The target is a bacterial DUF3291 domain-containing protein: MAEINIAKMKAPLDSPLLKEFVDFLEPINKLADESPGFVWRLKDDDGSSAANIESPLEDDMMLINMSVWENLTSLKDFAYGTVHSYFVRDGRKWFERMKSPHMVLWWVDSDHIPTIEEALSKLRHIEEYGPTSDAFNFKKVFNSIGEEI

The starting design is a 65-residue minibinder: MSIPEIALKSMREEIKKGNAVNFEAYAIAFEFQADYAIEQGKDPSELIAEFERIYAEFEREILNQ

Computed backbone of the complex, before any changes:
């Protein structure tokens, strides 16, 4: 199962404003790596902007985080119990409020590592149609055969 | 090992390294995991008790040096 989230920084990643957020990335990424059901994460941009992502969402101030997990439970246990809670509590310190969807979940085949382009197409899908079996969120969840659960 | 147990182990390791920033990151992660466990209907009381002991050790070892 794949997850992407995007966030718009209030200042550059190397700025004093973002220092607290950046200081937490290494320990949180290590915790993800050690968590049950972890498969893969985007490492080169774990706190850096992927500034030249081929899309109209291309913005030096946009952070991209993407990961793959064995199943929904493993992803939810880490993301909802750690990363999501950081953003709910402290995200307004570092990130601007986004009107459009900024997080999406989707199923990937075994051994498939998603590209950023694939993930951005999933974000556009959930923005246009809301949660479906092709792209969804934690509020409306689908299993790997497309059934709502 | 569960995620909150991994966080506690990592907190102990950071005390030994003297890394207060990483310690606080793992402590915050533990607190979120404890809240998540409660939402799931679990009882993290023993893990929370251990967290408080580790945090008291951190305060003594780092703040008193």
């Amino acid at each position: 199962m794949a997850e992407i989230n995007i966030a718009k920084m209030k200042a550059p990643l190397d700025s004093p404003l973002l220092k607290e957020f950046v200081d937490f990335l290494e320990p949180i990424n290590k915790l993800a790596d050690e968590s049950p059901g972890f498969v893969w994460r985007l490492k080169d941009d774990d706190g850096s902007s992927a500034a030249n992502i081929e899309s109209p969402l291309e913005d030096d101030m946009m952070l991209i985080n993407m990961s793959v997990w064995e199943n929904l439970t493993s992803l939810k246990d880490f993301a909802y119990g750690t990363v999501h809670s950081y953003f709910v509590r402290d995200g307004r310190k570092w990130f601007e409020r986004m009107k459009s969807p900024h997080m999406v979940l989707w199923w990937v085949d075994s051994d498939h590592i998603p590209t950023i382009e694939e993930a951005l197409s999933k974000l556009r899908h959930i923005e246009e149609y809301g949660p479906t079996s092709d792209a969804f969120n934690f509020k409306k969840v689908f299993n790997s055969i497309g059934e709502e659960i | 090992m569960s995620i909150p147990e991994i966080a506690l182990k990592s907190m102990r390791e950071e005390i030994k390294k003297g890394n207060a920033v990483n310690f606080e990151a793992y402590a915050i992660a533990f607190e979120f995991q404890a809240d998540y466990a409660i939402e799931q209907g679990k009882d993290p009381s023993e893990l929370i008790a251990e967290f408080e002991r580790i945090y008291a050790e951190f305060e003594r070892e780092i703040l008193n040096q």

The site is mostly helical and comes from two stretches of the target. One presents hydrophobic Phe24, Pro27, Ile28 and Leu31, bordered by charged Asp23, Glu26, Lys30 and Glu34. The other runs from Lys76 to Arg89 and includes Asp77, Tyr80, Gly81, Thr82 and Tyr86. The binder's first helix rests Ile3 and Ile6 against target Leu31, while its second helix crosses both stretches. All structures and binding outcomes here are computed predictions, with nothing measured in an assay.

With histidine in place of Ser10, on the first helix, the binder is predicted to engage the target more tightly than the starting design does. Serine only grazes target Glu34, whereas histidine hydrogen-bonds to it and lies against target Lys30. The longer polar side chain probably spans a gap that serine leaves open. His10 is carried forward.

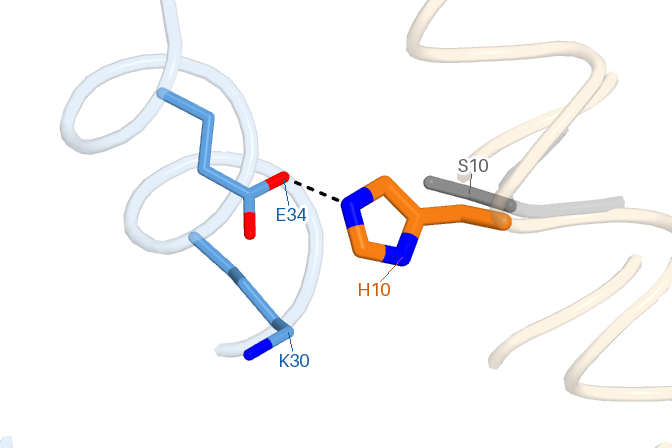
Histidine in place of Ser10 beside target Lys30 and Glu34, with the old side chain gray, the new one orange and target residues blue. Throughout, dashed lines are the polar contacts of just the one model drawn; a bond that most other predictions lack is treated as absent in the text.

The next mutant has glutamate in place of Ile3, asparagine in place of His10 and lysine in place of Phe32. Modeling suggests that these greatly loosen binding versus the best design so far. No reliable bound arrangement emerges, so the new contacts are unknown. Ile3 had rested on target Leu31 and Phe78, and Phe32 on target Tyr86 and Arg89. Putting charges on those surfaces is a plausible cost, though no single mutation can be blamed.

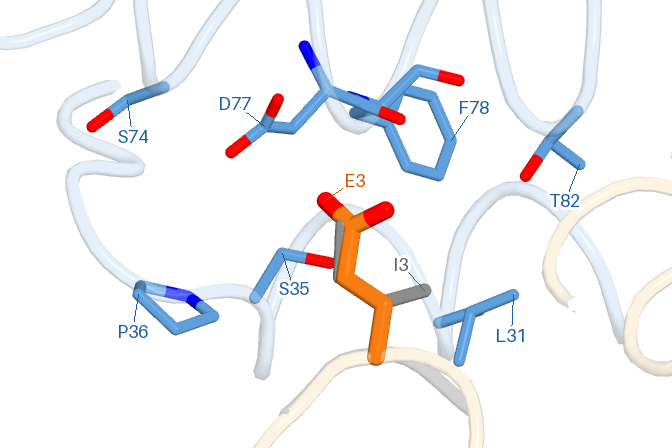
Glutamate in place of Ile3, laid onto the earlier design's pose near target Leu31, Asp77 and Phe78.

There is reason to expect that phenylalanine in place of Ala25, on the second helix, makes binding much weaker. The ring keeps alanine's contacts with target Phe24 and Pro27 and adds target Ile28 and Leu31. Farther along, however, binder Gln33 loses its hydrogen bonds to the backbone of target Gly81. The bulk seems to shift the helix, so extra local contact comes at the expense of the overall fit.

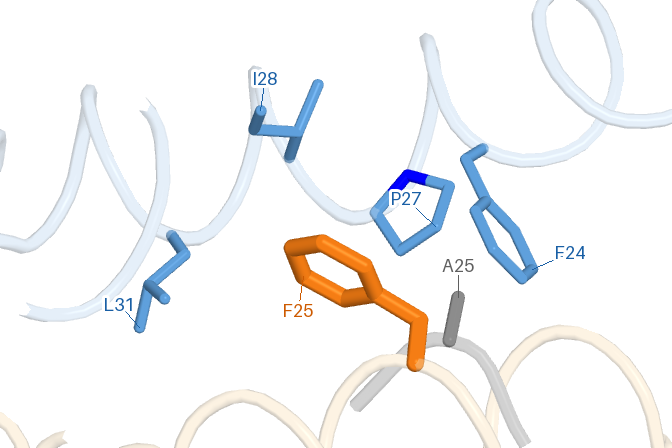
Phenylalanine in place of Ala25, with target Phe24, Pro27, Ile28 and Leu31.

With valine in place of Ile3, lysine in place of Ala7 and methionine in place of Phe32, the binder is predicted to fall far short of the best design so far. It cannot be placed on the target with confidence. Ala7 had sat just within reach of target Leu31, where a long, charged lysine may fit poorly, but the other two mutations could contribute as well.

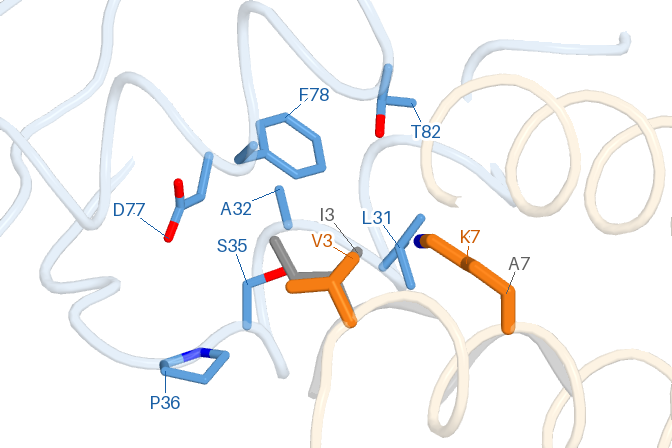
Valine in place of Ile3 and lysine in place of Ala7, overlaid on the earlier pose near target Leu31, Phe78 and Thr82.

The binder bearing serine in place of Asn22, threonine in place of Ile28 and leucine in place of Phe32 is predicted to engage the target more tightly than the best design so far. Leucine keeps the ring's contacts with target Ser85 and Tyr86, trading Arg89 for Thr82. Threonine still meets target Phe24 and Tyr86, while serine largely lets go of target Pro27. Binder Tyr36 also gains target Lys76, although binder Gln33 loses some contact with target Gly81. Smaller side chains may let the second helix settle better, but their effects cannot be separated. All three are carried forward.

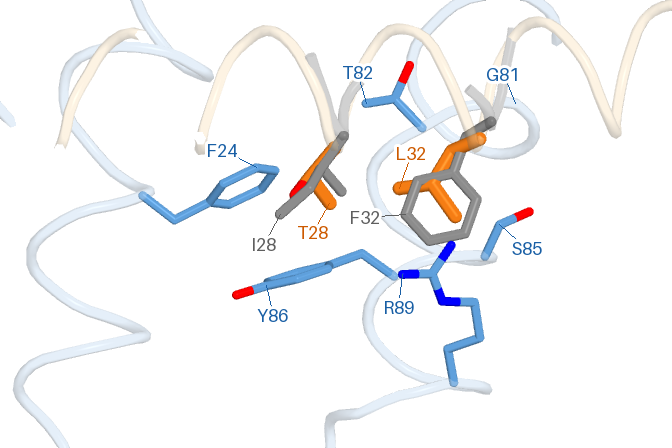
Leucine in place of Phe32 and threonine in place of Ile28, with target Phe24, Thr82, Ser85, Tyr86 and Arg89.

The modeled complex suggests that asparagine in place of Ser22, methionine in place of Ala29 and glutamine in place of Glu31 together tighten binding. Alanine had only brushed target Leu31 and Thr82. Methionine packs against both, plus target Phe24, Pro27 and Ile28, apparently filling a hydrophobic hollow between the two stretches. The restored asparagine regains target Pro27, and glutamine gives up glutamate's faint contact with target Arg89. Methionine offers an appealing explanation, but it is not tested alone. This mutant becomes the best design so far.

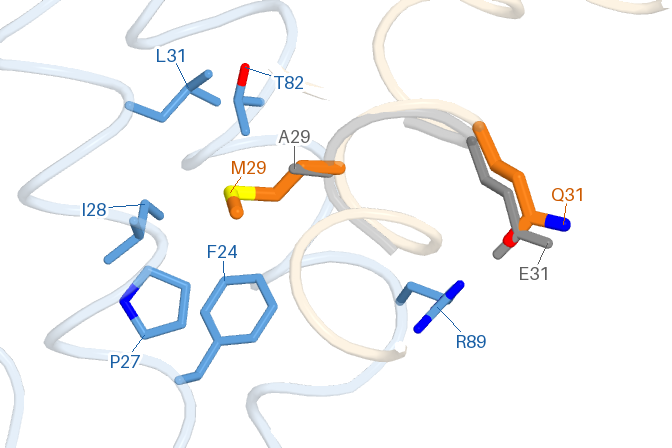
Methionine in place of Ala29 and glutamine in place of Glu31, with target Phe24, Pro27, Ile28, Leu31, Thr82 and Arg89.

Threonine in place of Ile3, serine in place of His10 and isoleucine in place of Met29 are expected to make binding much weaker. Threonine holds target Leu31 but drops Ser35, Asp77 and Phe78. Serine loses the hydrogen bond to target Glu34, and isoleucine no longer reaches target Phe24. A salt bridge forms between binder Glu13 and target Lys30, while one between binder Lys9 and target Glu34 disappears. All three replacements have less reach, which probably leaves the interface underfilled.

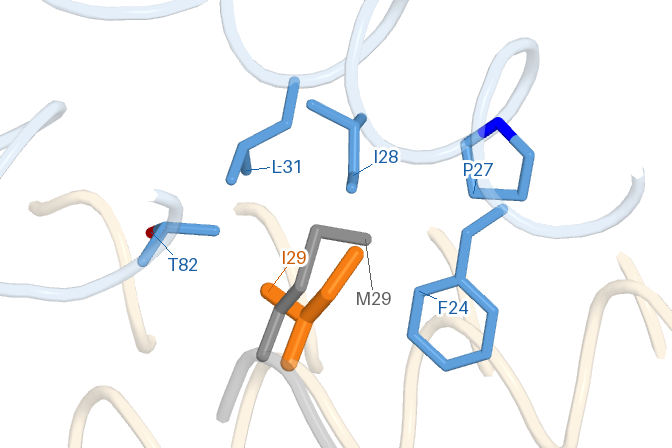
Isoleucine in place of Met29, among target Phe24, Pro27, Ile28, Leu31 and Thr82.

As long as it has glycine in place of Ala7, histidine in place of Tyr36 and valine in place of Glu39, the binder is expected to trail the best design so far by a wide margin. Histidine stays against target Tyr80 and Gly81 but lacks tyrosine's hydrogen bond to target Asp77, and binder Gln33 loses its bond to target Thr82. The other two positions had little contact to lose, though glycine and valine both favor helices less than the residues they replace.

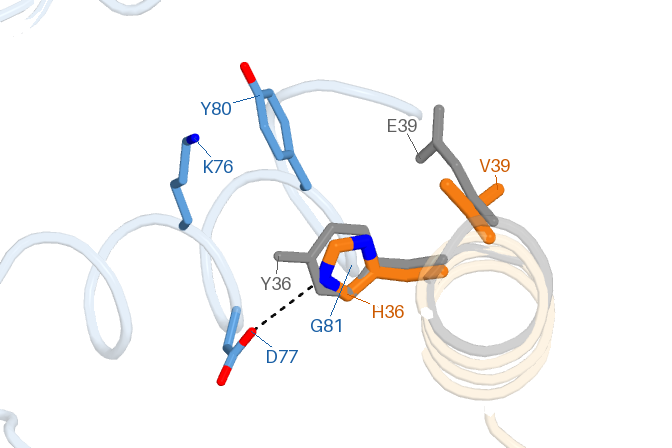
Histidine in place of Tyr36 and valine in place of Glu39, with target Lys76, Asp77, Tyr80 and Gly81.

The binder bearing leucine in place of Ile3 is predicted to hold the target less tightly than the best design so far. Both side chains touch target Leu31, Ser35, Asp77 and Phe78, so the contacts do not explain the difference. Isoleucine's branching may simply match this surface better.

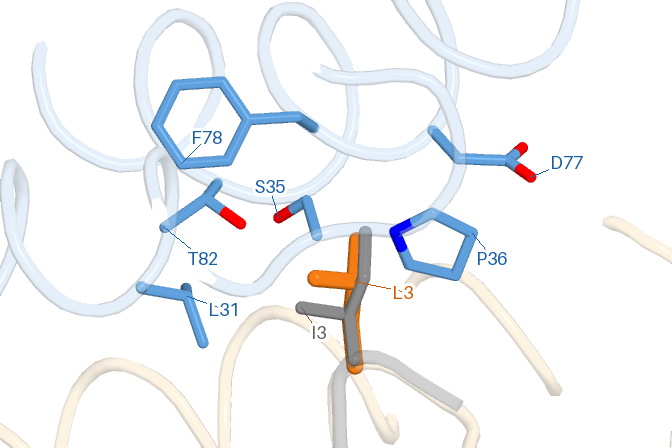
Leucine in place of Ile3, with target Leu31, Ser35, Asp77 and Phe78.

Modeling suggests that leucine in place of Tyr26 loosens binding sharply. Tyrosine had lain against target Pro27, and without it no dependable complex is found. Aromatic rings stack well on proline, and this one might also brace the binder's own helices. Its modest contact with the target does not by itself account for so large a loss.

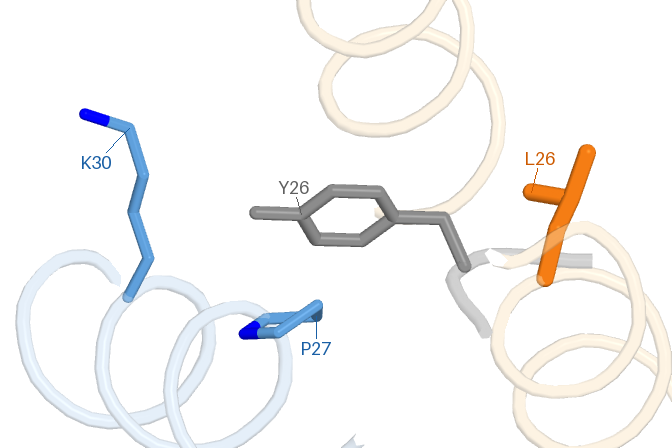
Leucine in place of Tyr26, set onto the earlier pose beside target Pro27 and Lys30.

There is reason to expect that tyrosine in place of His10, aspartate in place of Thr28 and glutamine in place of Tyr36 make binding far weaker. The new tyrosine preserves histidine's contacts with target Lys30 and Glu34. Aspartate, however, leaves target Phe24 and scarcely reaches Tyr86. Glutamine bonds to the backbone of target Asp77 but loses the ring's packing against target Tyr80 and Gly81. Binder Met29 also parts from target Phe24, so lost packing along the second helix looks the likelier cause.

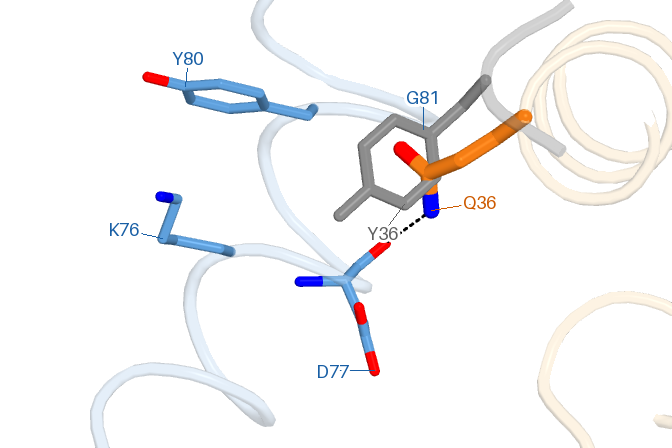
Glutamine in place of Tyr36, with target Lys76, Asp77, Tyr80 and Gly81.

Given isoleucine in place of Tyr26, glutamate in place of Gln33 and asparagine in place of Glu39, the binder is predicted to badly underperform the best design so far. Its position on the target is unresolved. Gln33 had hydrogen-bonded to target Thr82 and the backbone of target Asp77 and Gly81. Glutamate cannot donate hydrogen bonds as that amide does, and it would bring negative charge near target Asp77. Removing the Tyr26 ring may also be enough on its own.

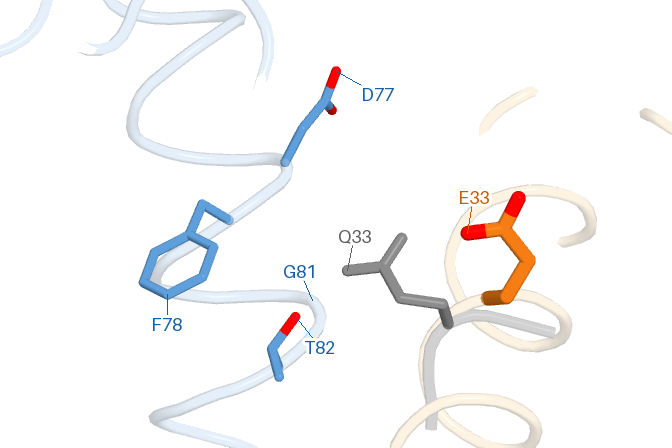
Glutamate in place of Gln33, superimposed on the earlier pose near target Asp77, Phe78, Gly81 and Thr82.

The mutant with aspartate in place of Asn22, proline in place of Ala25 and leucine in place of Met29 is computed to engage the target less tightly than the best design so far. Proline and leucine keep their predecessors' partners, but aspartate exchanges packing against target Pro27 for a position near the like-charged target Glu26. Binder Thr28 also loses target Tyr86. Charge repulsion and proline's strain on the helix are both reasonable suspects.

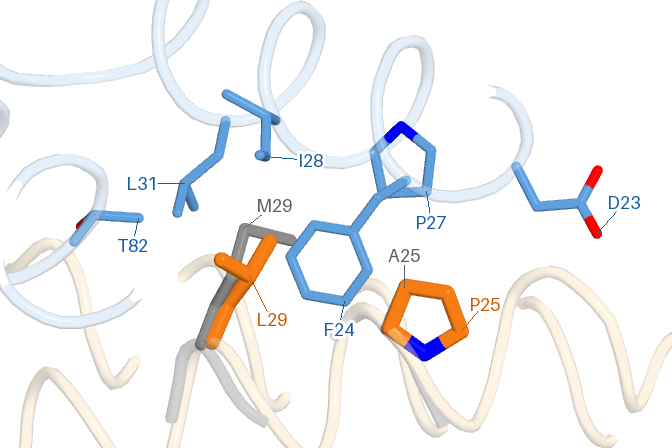
Leucine in place of Met29 and proline in place of Ala25, with target Phe24, Pro27, Ile28 and Leu31.

The modeled complex suggests that arginine in place of Asn22, tyrosine in place of Gln33 and valine in place of Glu39 loosen binding greatly. Arginine gains a salt bridge to target Glu26, and valine makes no lasting contact. Tyrosine still bonds to target Asp77 and Gly81 but lacks glutamine's bond to Thr82. Binder Met29 loses target Thr82 too, and binder Thr28 loses target Tyr86. The ring may be wedging the helix away, at a cost that a salt bridge on the rim does not repay.

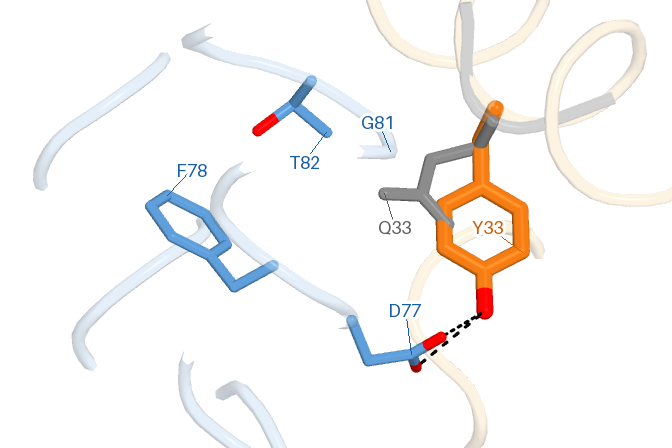
Tyrosine in place of Gln33, with target Asp77, Phe78, Gly81 and Thr82.

Glutamine in place of Val21, arginine in place of Tyr26 and leucine in place of Gln33 are expected to make binding much weaker. There is no trustworthy complex to inspect. Val21 had touched target Asp23, and the effect of changing it is unclear. Leucine's side chain cannot make the hydrogen bonds of Gln33, and the ring over target Pro27 is again missing, so either loss could matter.

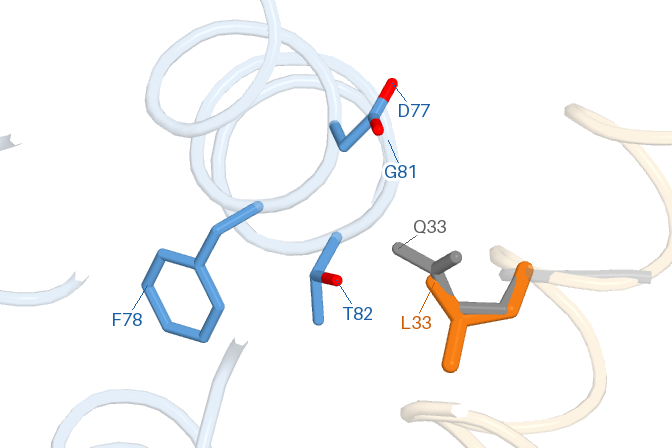
Leucine in place of Gln33, laid onto the earlier pose near target Asp77, Gly81 and Thr82.

With leucine in place of Ala25, tyrosine in place of Met29 and glutamate in place of Leu32, the binder is predicted to lag far behind the best design so far. Leucine adds contact with target Tyr86, and glutamate hydrogen-bonds to target His84 and Ser85. Tyrosine, however, bonds to the backbone of target Phe78 and abandons methionine's contacts with target Phe24, Pro27 and Ile28. Binder Ile3 and Ile6 both come off target Leu31, which suggests that crowding at the center displaces the first helix.

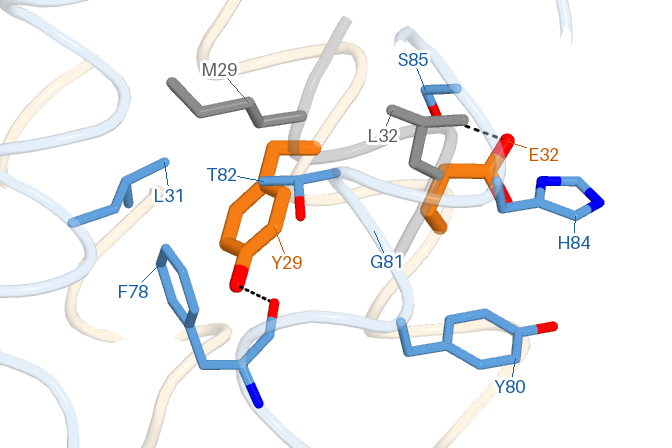
Tyrosine in place of Met29 and glutamate in place of Leu32, with target Leu31, Phe78, Gly81, His84 and Ser85.

The binder bearing tyrosine in place of Ala7 is predicted to engage the target far less tightly than the best design so far. Alanine only skims target Leu31, yet this mutant finds no convincing way to dock. Light contact need not mean spare room, and a large ring here probably collides with the target or with the binder itself.

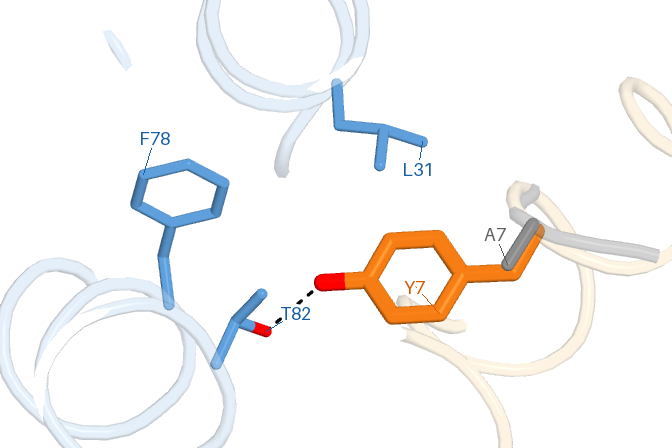
Tyrosine in place of Ala7, with target Leu31, Phe78 and Thr82.

The modeled complex suggests that valine in place of Ile6, isoleucine in place of Leu32 and asparagine in place of Glu39 loosen binding. Valine keeps target Leu31 and Glu34, and asparagine gives up only a glancing contact with target Tyr80. Isoleucine meets target Gly81 instead of Ser85 and Tyr86, while binder Thr28 loses target Phe24 and Tyr86. Branching closer to the backbone at position 32 may disturb this patch, though that mutation is not isolated.

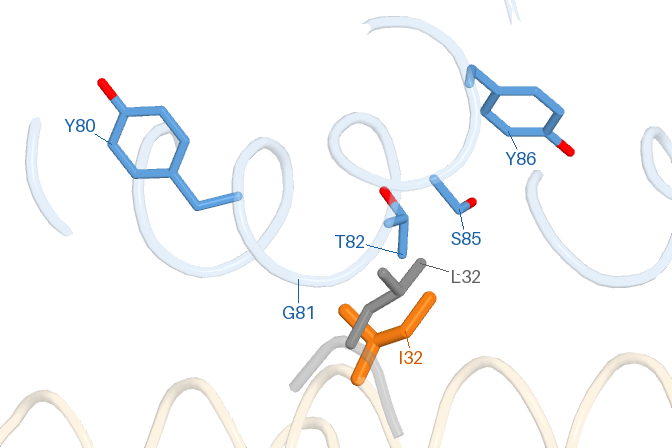
Isoleucine in place of Leu32, with target Gly81, Thr82, Ser85 and Tyr86.

The best design overall is the sixth mutant: MSIPEIALKHMREEIKKGNAVNFEAYATMFQLQADYAIEQGKDPSELIAEFERIYAEFEREILNQ

Relative to the start, it has histidine in place of Ser10, threonine in place of Ile28, methionine in place of Ala29, glutamine in place of Glu31 and leucine in place of Phe32. It is predicted to bind far better than the starting design, and its interface is modeled with confidence.

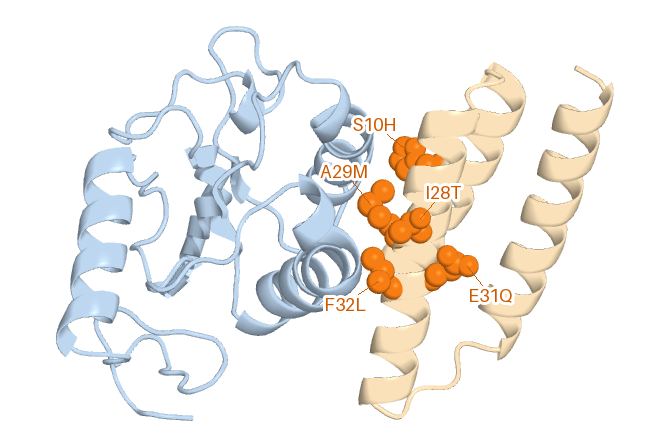
The whole final complex, with the target pale blue, the binder pale orange and side chains that differ from the start as orange spheres.

The predictions favor a binder that closely covers target Phe24, Pro27, Ile28 and Leu31 with nonpolar side chains. On the binder, that means isoleucine at 3 and 6, a long, flexible methionine at 29 and tyrosine at 26, with alanine left at 7 and 25. Threonine at 28 and leucine at 32 suit the patch around target Tyr86. The favored polar contacts come from binder His10 and Lys9 to target Glu34, from binder Gln33 to target Thr82 and the nearby backbone, and from binder Tyr36 to target Asp77, with its ring against target Tyr80 and Gly81.

The predictions disfavor bulk at binder positions 7 and 25, loss of the ring at 26, a short serine at 10 and even a conservative swap at 3, each shown by a single mutation. Less directly, the combined mutants argue against replacing Gln33 or Tyr36, putting a ring at 29, placing charges at 3, 28 or 32, or setting an acid at 22 beside target Glu26. Added contacts appear to pay only when both helices stay seated and the main hydrogen bonds survive.